# Editing a nanobody against a Bacillota cupin domain protein

The target is a cupin domain-containing protein from Bacillota, and the sequence here may cover just one domain of it. The nanobody's modelled site spans strands and loops, mixing aromatic side chains with several charged ones.

Target sequence: MTNYNADYYIEKLGLQPHYEGGWYKFIWKTDKEIPKSILGNAYSGDRPSATVIFYLLKAGETSAWHKLRSAEIWFWHAGGSLKMILGGSGKLPNKEKEIILGNKIDKGQQFQAIVPADVWQTSTPCVGEDFVLVSCVVSPGFHVDEFLFPEK

Starting nanobody (VHH): QVQLVESGGGLVQAGGSLRLSCAASGFTGSILSMAWYRQAPGKEREWVAAIYILEEDIRYADSVKGRFTISRDNAKNTVYLQMNSLKPEDTAVYYCNVRLGNIGEPEKNYWGQGTQVTVSA

Here is the predicted structure of the unmutated complex.
């Protein structure tokens, strides 16, 4: 079986740099939208009910600490294992939970990780891995107005 | 240093068309959105249209849907506003807005100087 490297996926999938770090490709959003009147004041407008991207991290790259107002699901696809750290919902991230995404389920790795709404998150390929490719689903759909880096 | 250069404003009769452009240069980081706002005399600045880059999404204020089209040229970092079926109530100074971000830093908003659009009856 041929193992493709990160640059192959970046080129073939048309991935581009992401604001949080890493590489992404917008895939799809739902046609139906949830009105701001239902979403509430945490959202600046209407949102699709879900958005989907490919996302890739190379060795040494990090999805920087960030928080979304929406929930996010990460789905493992290829490469090595990924270390995700959840940092709670306080003003600043505080390490509370670690998840390893990958296909070695006998070693406690998970195919999927759920990041609840308003929970700080950061991710990076585990030491020794060349890259990790995932899909991310955000619901209600992703918008930059609901994306936050830690202040300071 | 970041520069936003707007052009395309002017005087036009009701029912006419204008095309605004705004070129962004001199920046580092990523463009997160490019947008048009407008401000009529004695009124607050109001949002007109935006392109959101990460979301691949385009939005319009209700007052301009079907008449205005926002677009951009990635290679030139330029945003356009095609304004058709213009009405006297579209008379305003139109402002370009660009939001820039760097990893781990608060986003920054930059505004152009504005370009006057005047629609005569």
């Amino acid at each position: 079986m041929t193992n493709y490297n990160a640059d192959y996926y970046i080129e073939k999938l048309g991935l581009q740099p992401h604001y949080e770090g890493g590489w992404y490709k917008f895939i799809w959003k739902t046609d139906k939208e949830i009105p701001k009147s239902i979403l509430g004041n945490a959202y600046s407008g209407d949102r699709p009910s879900a958005t989907v991207i490919f996302y890739l991290l190379k060795a040494g790259e990090t999805s920087a600490w960030h928080k979304l107002r929406s929930a996010e699901i990460w789905f493992w696809h290829a490469g090595g294992s990924l270390k995700m750290i959840l940092g709670g919902s306080g003003k600043l991230p505080n390490k509370e939970k670690e998840i390893i995404l990958g296909n070695k389920i006998d070693k406690g790795q998970q195919f999927q990780a759920i990041v609840p709404a308003d929970v700080w998150q950061t991710s990076t390929p585990c030491v020794g891995e060349d890259f990790v490719l995932v899909s991310c689903v955000v619901s209600p759909g992703f918008h930059v107005d609901e994306f936050l880096f830690p202040e300071k | 240093q970041v520069q936003l250069v707007e052009s395309g404003g002017g005087l036009v009769q009701a029912g006419g068309s204008l095309r605004l452009s705004c070129a962004a240069s001199g920046f580092t980081g990523s463009i997160l959105s490019m947008a048009w706002y407008r401000q009529a005399p004695g009124k607050e600045r109001e949002w007109v249209a935006a392109i959101y880059i990460l979301e691949e999404d385009i939005r319009y204020a209700d007052s301009v849907k079907g008449r205005f089209t926002i677009s951009r040229d990635n290679a030139k970092n330029t945003v356009y506003l095609q304004m058709n079926s213009l009405k006297p109530e579209d008379t305003a100074v139109y402002y370009c807005n660009v939001r820039l971000g760097n990893i781990g830093e608060p986003e920054k908003n930059y505004w152009g100087q504005g370009t006057q659009v005047t629609v005569s009856a």

In the starting model, the binder's CDR2 loop lies against target Tyr19, Tyr24, Phe26 and the stretch from Phe142 to Val144, and forms salt bridges with target Lys29 and Glu33. CDR1 touches target Tyr19 and Val144, while CDR3 reaches target Tyr19, Glu20 and Asp145.

All structures are predicted, and every outcome comes from a computed assessment of the interface, untested in the lab. Each candidate makes one edit to the working design, meaning the best design up to that point, and is compared with it.

## Candidate 1: E55R

E55R, in CDR2, gives a far poorer predicted binder and is dropped. Binder Glu55 rests against target Phe142 and His143 and hydrogen-bonds to the backbone of target Val144. With arginine, the nanobody has no reliable placement. Glutamate can accept a hydrogen bond from a backbone NH, which the longer, positive arginine side chain cannot, so a lost anchor is a plausible cause.

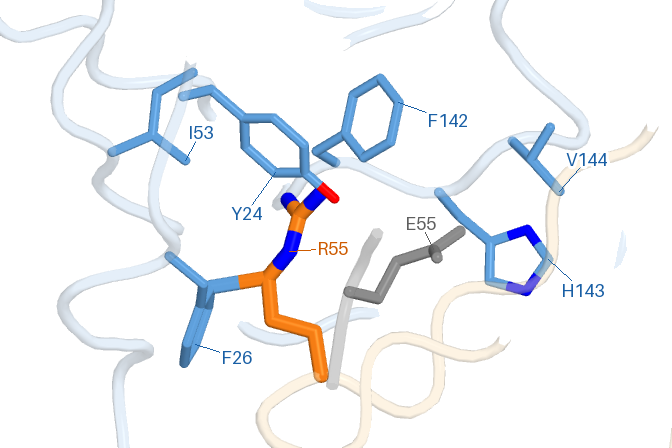
E55R, with the old side chain in gray, the new one in orange, and target residues including Phe142, His143 and Val144 in blue. Here and below, any dashes link polar atoms that lie close in one sampled model; the text follows the consensus of the predictions, so the two can differ.

## Candidate 2: R59M

R59M, also in CDR2, is predicted to weaken binding greatly, so arginine stays. Binder Arg59 forms a salt bridge with target Glu33 while sitting near the like-charged target Lys29. Neutral methionine would remove both the attraction and the repulsion, and the modelled complex becomes uncertain. The salt bridge appears to be worth more than the nearby lysine costs.

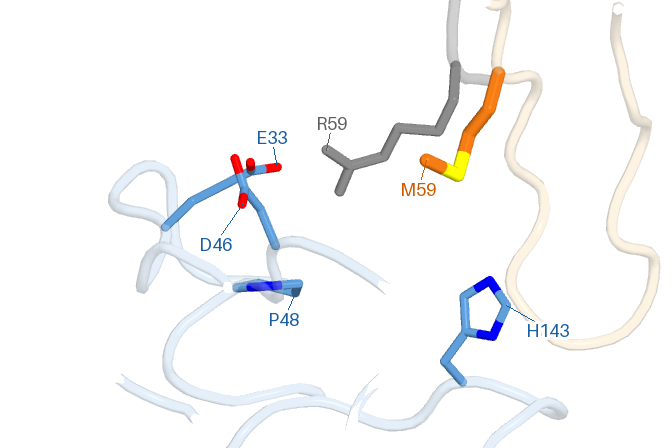
R59M shown with target Glu33, Asp46, Pro48 and His143.

## Candidate 3: Y52W

The CDR2 edit Y52W comes out about level in the prediction, and the working design keeps tyrosine. Either ring lies against target His143. Elsewhere, binder Leu54 gains contact with target His18, and binder Glu105 loses its backbone hydrogen bond to target Tyr19. The larger ring seems to do much the same job as the original.

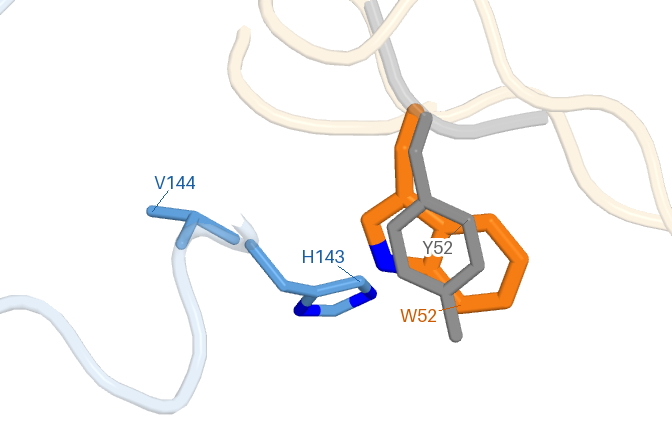
Y52W beside target His143 and Val144.

## Candidate 4: I103T

With I103T in CDR3, the nanobody is predicted to bind better. Binder Ile103 leans on target Glu20. Threonine keeps that contact, reaches target Phe149 and hydrogen-bonds to the backbone of target Tyr19. Binder Glu105 gives up its backbone bond to that tyrosine, and binder Arg59 is no longer close to target Lys29.

Threonine is branched like isoleucine but carries a hydroxyl, which probably suits the polar backbone of this target loop. I103T enters the working design.

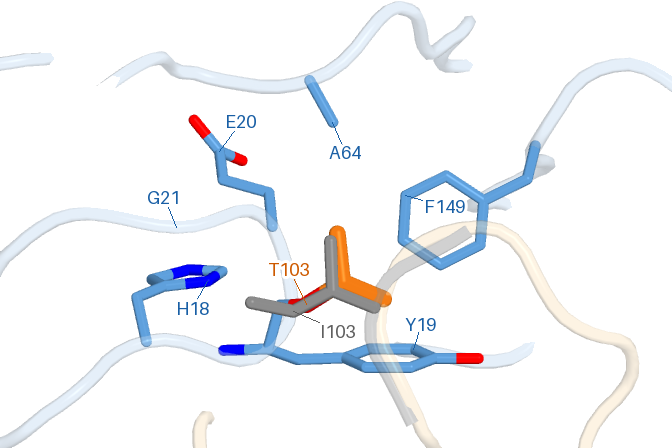
I103T among target residues including Tyr19, Glu20 and Phe149.

## Candidate 5: R99Q

R99Q, in CDR3, falls far behind in the prediction and is set aside. Binder Arg99 makes a salt bridge with target Asp145, whereas glutamine only grazes target Val144. Binder Leu54 also loses contact with target Tyr19. Polarity alone seems insufficient here, since glutamine has neither arginine's charge nor its reach.

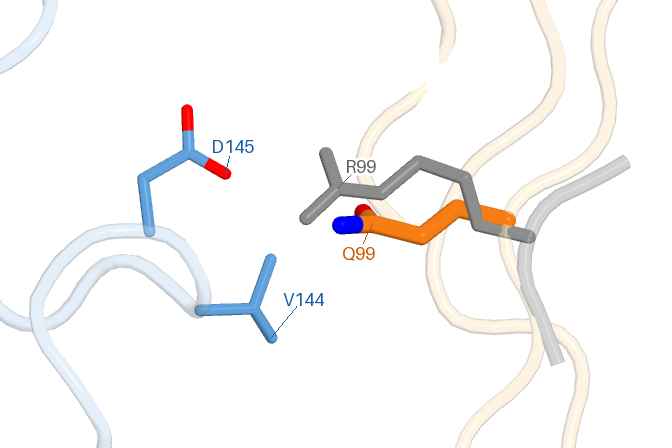
R99Q next to target Val144 and Asp145.

## Candidate 6: E107Q

E107Q, another CDR3 edit, is predicted to strengthen binding. Binder Glu107 only brushes target Tyr19 and Val144, while glutamine settles against the tyrosine and hydrogen-bonds to the valine's backbone. Binder Glu105 regains its backbone bond to target Tyr19, although binder Leu32 and Leu54 lose contact with target Val144 and Tyr19, respectively.

The amide is nearly the same size as the carboxylate but can also donate hydrogen bonds. Removing the charge may help too, since this glutamate lies near target Asp145 in the starting model. The working design now carries I103T and E107Q.

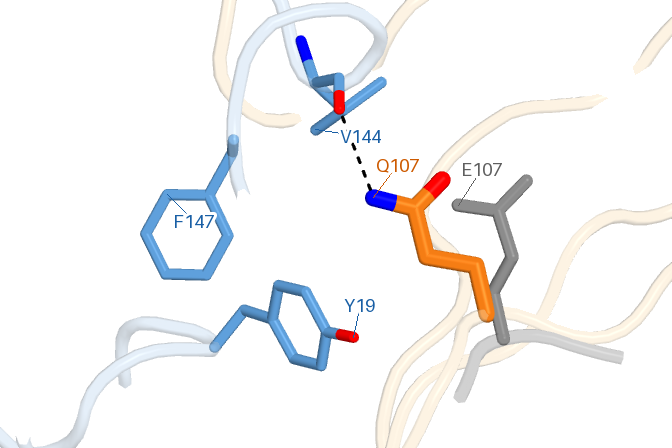
E107Q with target Tyr19, Val144 and Phe147.

## Candidate 7: Y52V

Y52V makes a much poorer predicted binder and is not kept. Binder Tyr52 lies against target His143, and with valine no dependable binding arrangement emerges. Given that tryptophan is tolerated, the likely requirement is a large, perhaps aromatic, side chain that can reach the histidine.

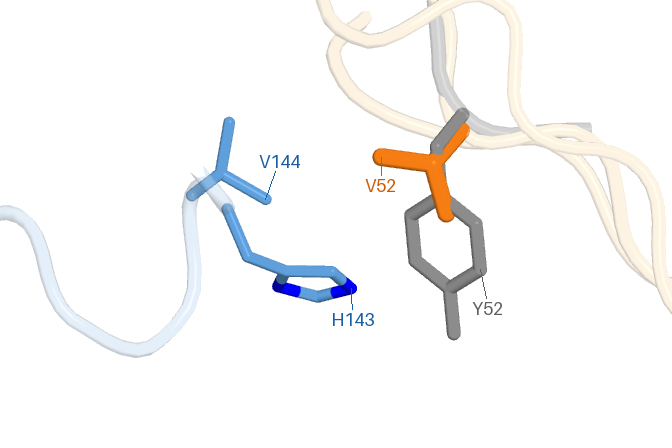
Y52V alongside target His143 and Val144.

## Candidate 8: G101S

The CDR3 edit G101S is predicted to weaken binding sharply, so glycine remains. Binder Gly101 hardly meets target Tyr19, and serine makes fuller contact. Binder Leu54 and Thr103 also gain contact with that tyrosine, as does binder Leu32 with target Val144. Against this, target Tyr19 loses its backbone hydrogen bond from binder Glu105 and its packing with binder Gln107.

This exchange does not readily explain so large a drop. The loop may need a backbone shape or close fit that only glycine allows.

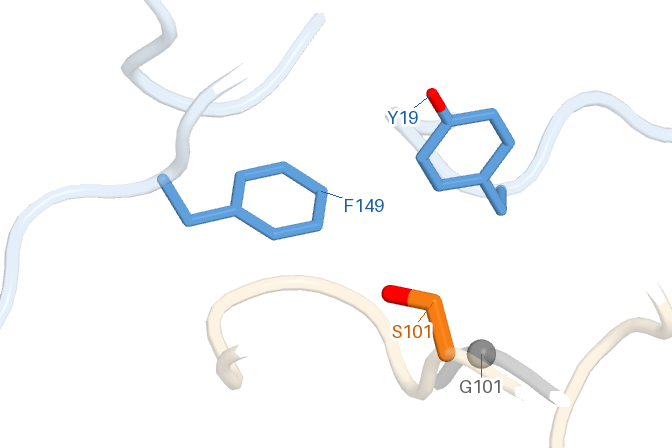
G101S near target Tyr19 and Phe149.

## Candidate 9: S30F

S30F, in CDR1, comes out ahead in the prediction. Binder Ser30 has no consistent partner on the target, but phenylalanine lies across target Pro17, His18 and Tyr19. Binder Leu32 also recovers its contact with target Val144, and binder Thr103 now presses against target Tyr19.

Those three target rings offer a surface that a large nonpolar side chain can cover, which probably accounts for the gain. S30F joins I103T and E107Q in the working design.

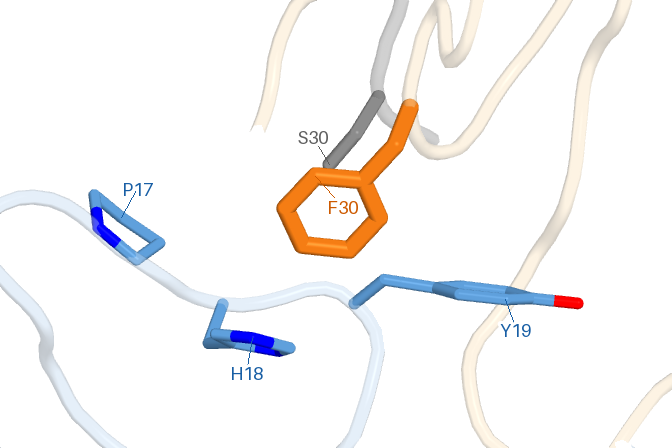
S30F with target Pro17, His18 and Tyr19.

## Candidate 10: G101K

With G101K, the nanobody is predicted to bind far worse, and the edit is discarded. Binder Gly101 sits at the edge of target Tyr19, while the lysine version cannot be placed with confidence, leaving no contacts to interpret. As small, neutral serine also does poorly, losing glycine may matter more than adding charge.

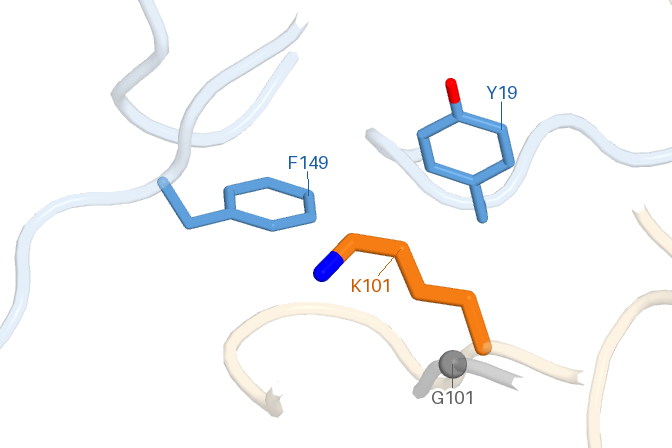
G101K beside target Tyr19 and Phe149.

## Candidate 11: R99F

R99F is far inferior by the computed score, so the working design is unchanged. Phenylalanine cannot reproduce the salt bridge from binder Arg99 to target Asp145, and the prediction settles on no trustworthy complex. Neither an amide nor an aromatic ring stands in for arginine, which points to the charge pair as the important feature.

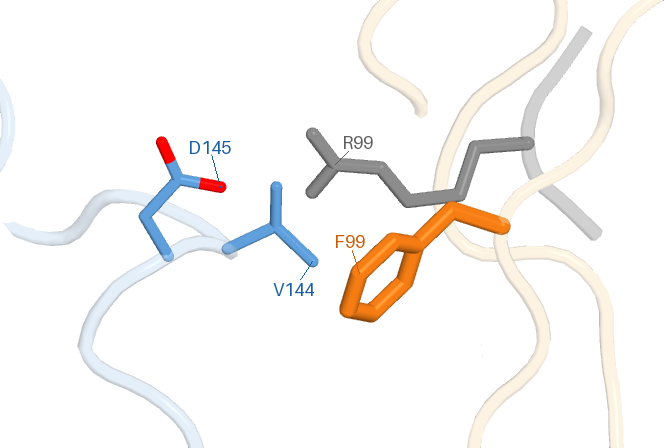
R99F shown with target Val144 and Asp145.

## Candidate 12: F30A

F30A yields a poorer predicted binder, and phenylalanine is retained. Where binder Phe30 covers target Pro17, His18 and Tyr19, alanine merely skims the tyrosine. Binder Thr103 also stops packing against that residue. Alanine is nonpolar but, like serine, apparently too short to cover this patch.

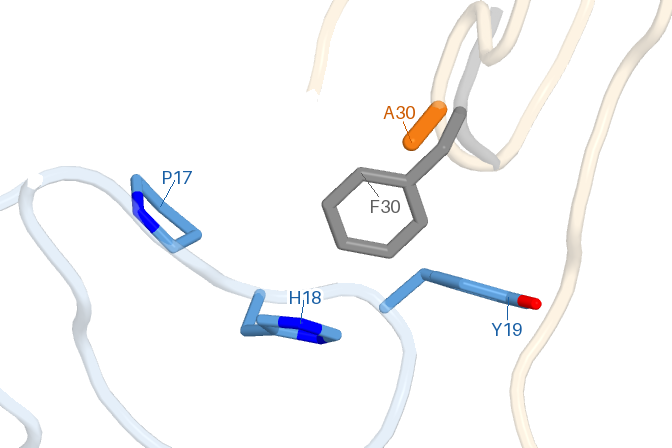
F30A near target Pro17, His18 and Tyr19.

## Candidate 13: F30I

F30I leaves predicted binding about the same, and binder Phe30 stays in the working design. Isoleucine keeps the contacts with target Pro17 and His18, though neither it nor binder Thr103 now packs against target Tyr19. Read together with serine and alanine, this suggests that hydrophobic bulk over the proline and histidine is what counts, and an aromatic ring is optional.

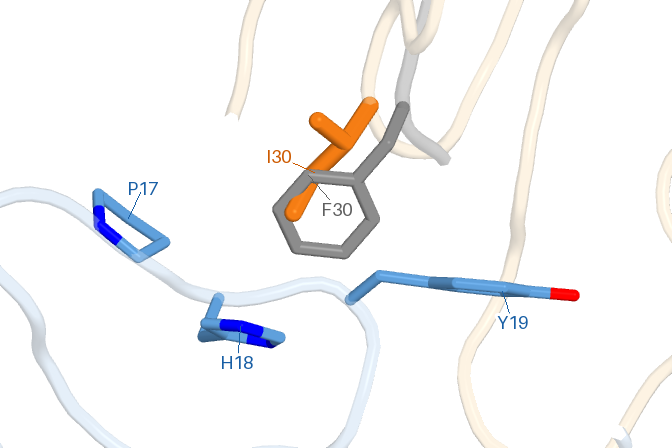
F30I alongside target Pro17, His18 and Tyr19.

## Candidate 14: E55I

E55I comes out behind in the prediction and is not adopted. In the working design, binder Glu55 touches target Phe142, His143 and Val144 and hydrogen-bonds to the valine's backbone. Isoleucine keeps only the Phe142 contact and adds one with target Phe26, while binder Thr103 loses its packing against target Tyr19.

The two phenylalanines make this spot look hydrophobic, yet nonpolar contact seems not to repay the lost hydrogen bond. The arginine result fits the same need for an acceptor.

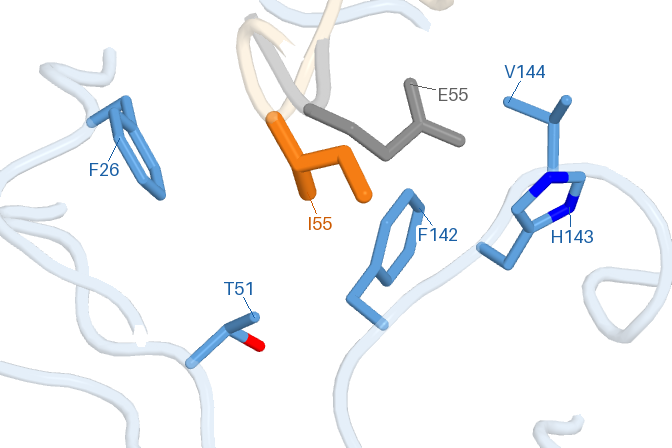
E55I among target residues including Phe26, Phe142, His143 and Val144.

## Candidate 15: L54N

L54N, in CDR2, is predicted to bind much worse, so leucine stays. Binder Leu54 nestles among target His18, Tyr24 and Phe142, whereas asparagine makes only glancing contact with target Tyr24 and Phe26. Elsewhere, binder Tyr52 gains contact with target Val144, and binder Arg59 hydrogen-bonds to the backbone of target Asp46 while approaching the like-charged target Arg47.

Asparagine is only somewhat smaller than leucine, so its polarity is the likelier problem. An amide gives up favorable interactions with water when it enters an aromatic pocket.

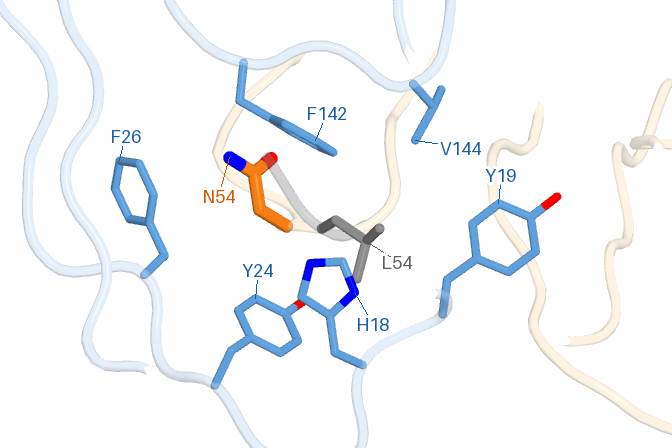
L54N with target residues including His18, Tyr24, Phe26 and Phe142.

## Candidate 16: G101F

G101F lands far behind the working design in the prediction and is left out. Phenylalanine rests on target Tyr19 and Phe149, where binder Gly101 scarcely reaches the tyrosine, and binder Leu54 gains contact with target Tyr19. However, binder Thr103 loses both its hydrogen bond and its packing with that tyrosine, and binder Phe30 loses target His18.

The new contacts seem to come at the expense of existing ones. Small, charged and aromatic replacements all do badly, consistent with a loop that depends on glycine.

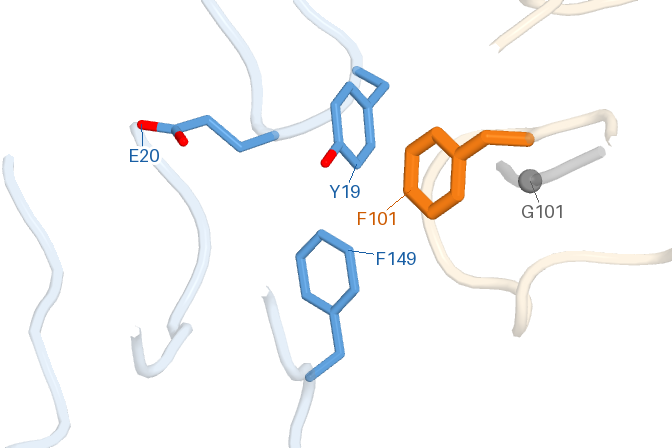
G101F next to target Tyr19, Glu20 and Phe149.

## Candidate 17: L54F

L54F is roughly tied with the working design in the prediction and is not carried forward. Like binder Leu54, phenylalanine contacts target His18 and Tyr24, but it trades target Phe142 for Tyr19. Set against asparagine, this suggests that the pocket needs a sizeable hydrophobic group and allows some freedom in its shape.

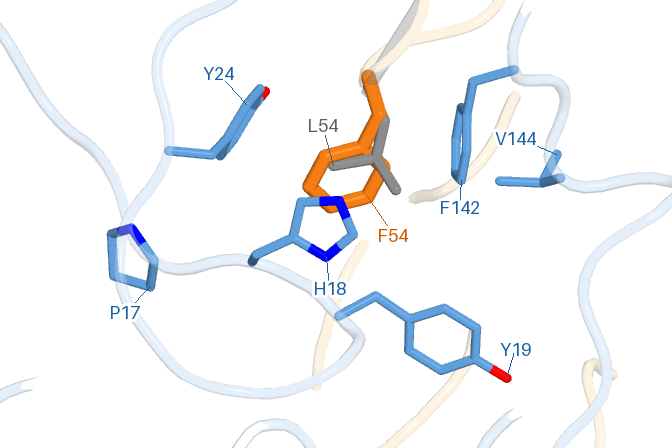
L54F among target residues including His18, Tyr19, Tyr24 and Phe142.

## The final design: S30F, I103T and E107Q

The best design overall combines S30F, I103T and E107Q. It is a far better predicted binder than the starting nanobody, and its interface is modelled with confidence.

Final sequence: QVQLVESGGGLVQAGGSLRLSCAASGFTGFILSMAWYRQAPGKEREWVAAIYILEEDIRYADSVKGRFTISRDNAKNTVYLQMNSLKPEDTAVYYCNVRLGNTGEPQKNYWGQGTQVTVSA

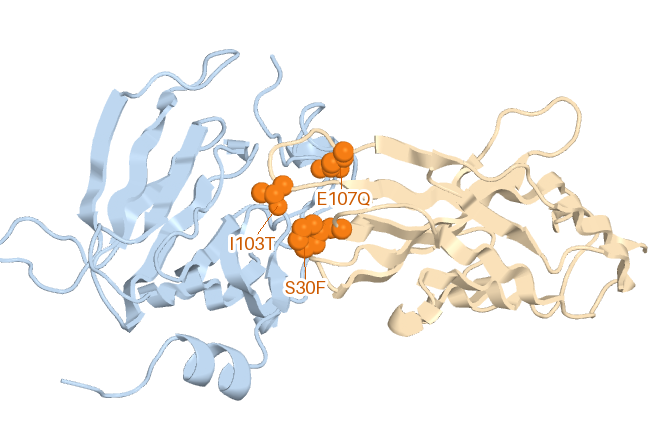
The whole final complex, with the target in pale blue, the binder in pale orange and the side chains changed by S30F, I103T and E107Q as orange spheres.

## What this target wants from a binder

The predictions favor keeping three charged anchors on the binder: Arg59 paired with target Glu33, Arg99 paired with target Asp145, and Glu55 hydrogen-bonded to the backbone of target Val144.

Against the target's rings, they favor bulky, largely nonpolar side chains. Binder position 30 takes phenylalanine or isoleucine over target Pro17 and His18. Position 52 takes tyrosine or tryptophan against target His143, and position 54 takes leucine or phenylalanine beside target His18 and Tyr24.

In CDR3, the preference is for neutral polar side chains that reach the target's backbone, with binder Thr103 bonding to target Tyr19 and binder Gln107 to target Val144. Binder position 101 is best left as glycine, despite how little it touches.

The predictions argue against small side chains at binder positions 30 and 52, a polar one at 54, and replacing any of the three anchors. They also caution against adding contact for its own sake, since extra packing at position 101 comes with lost hydrogen bonds nearby and much weaker predicted binding.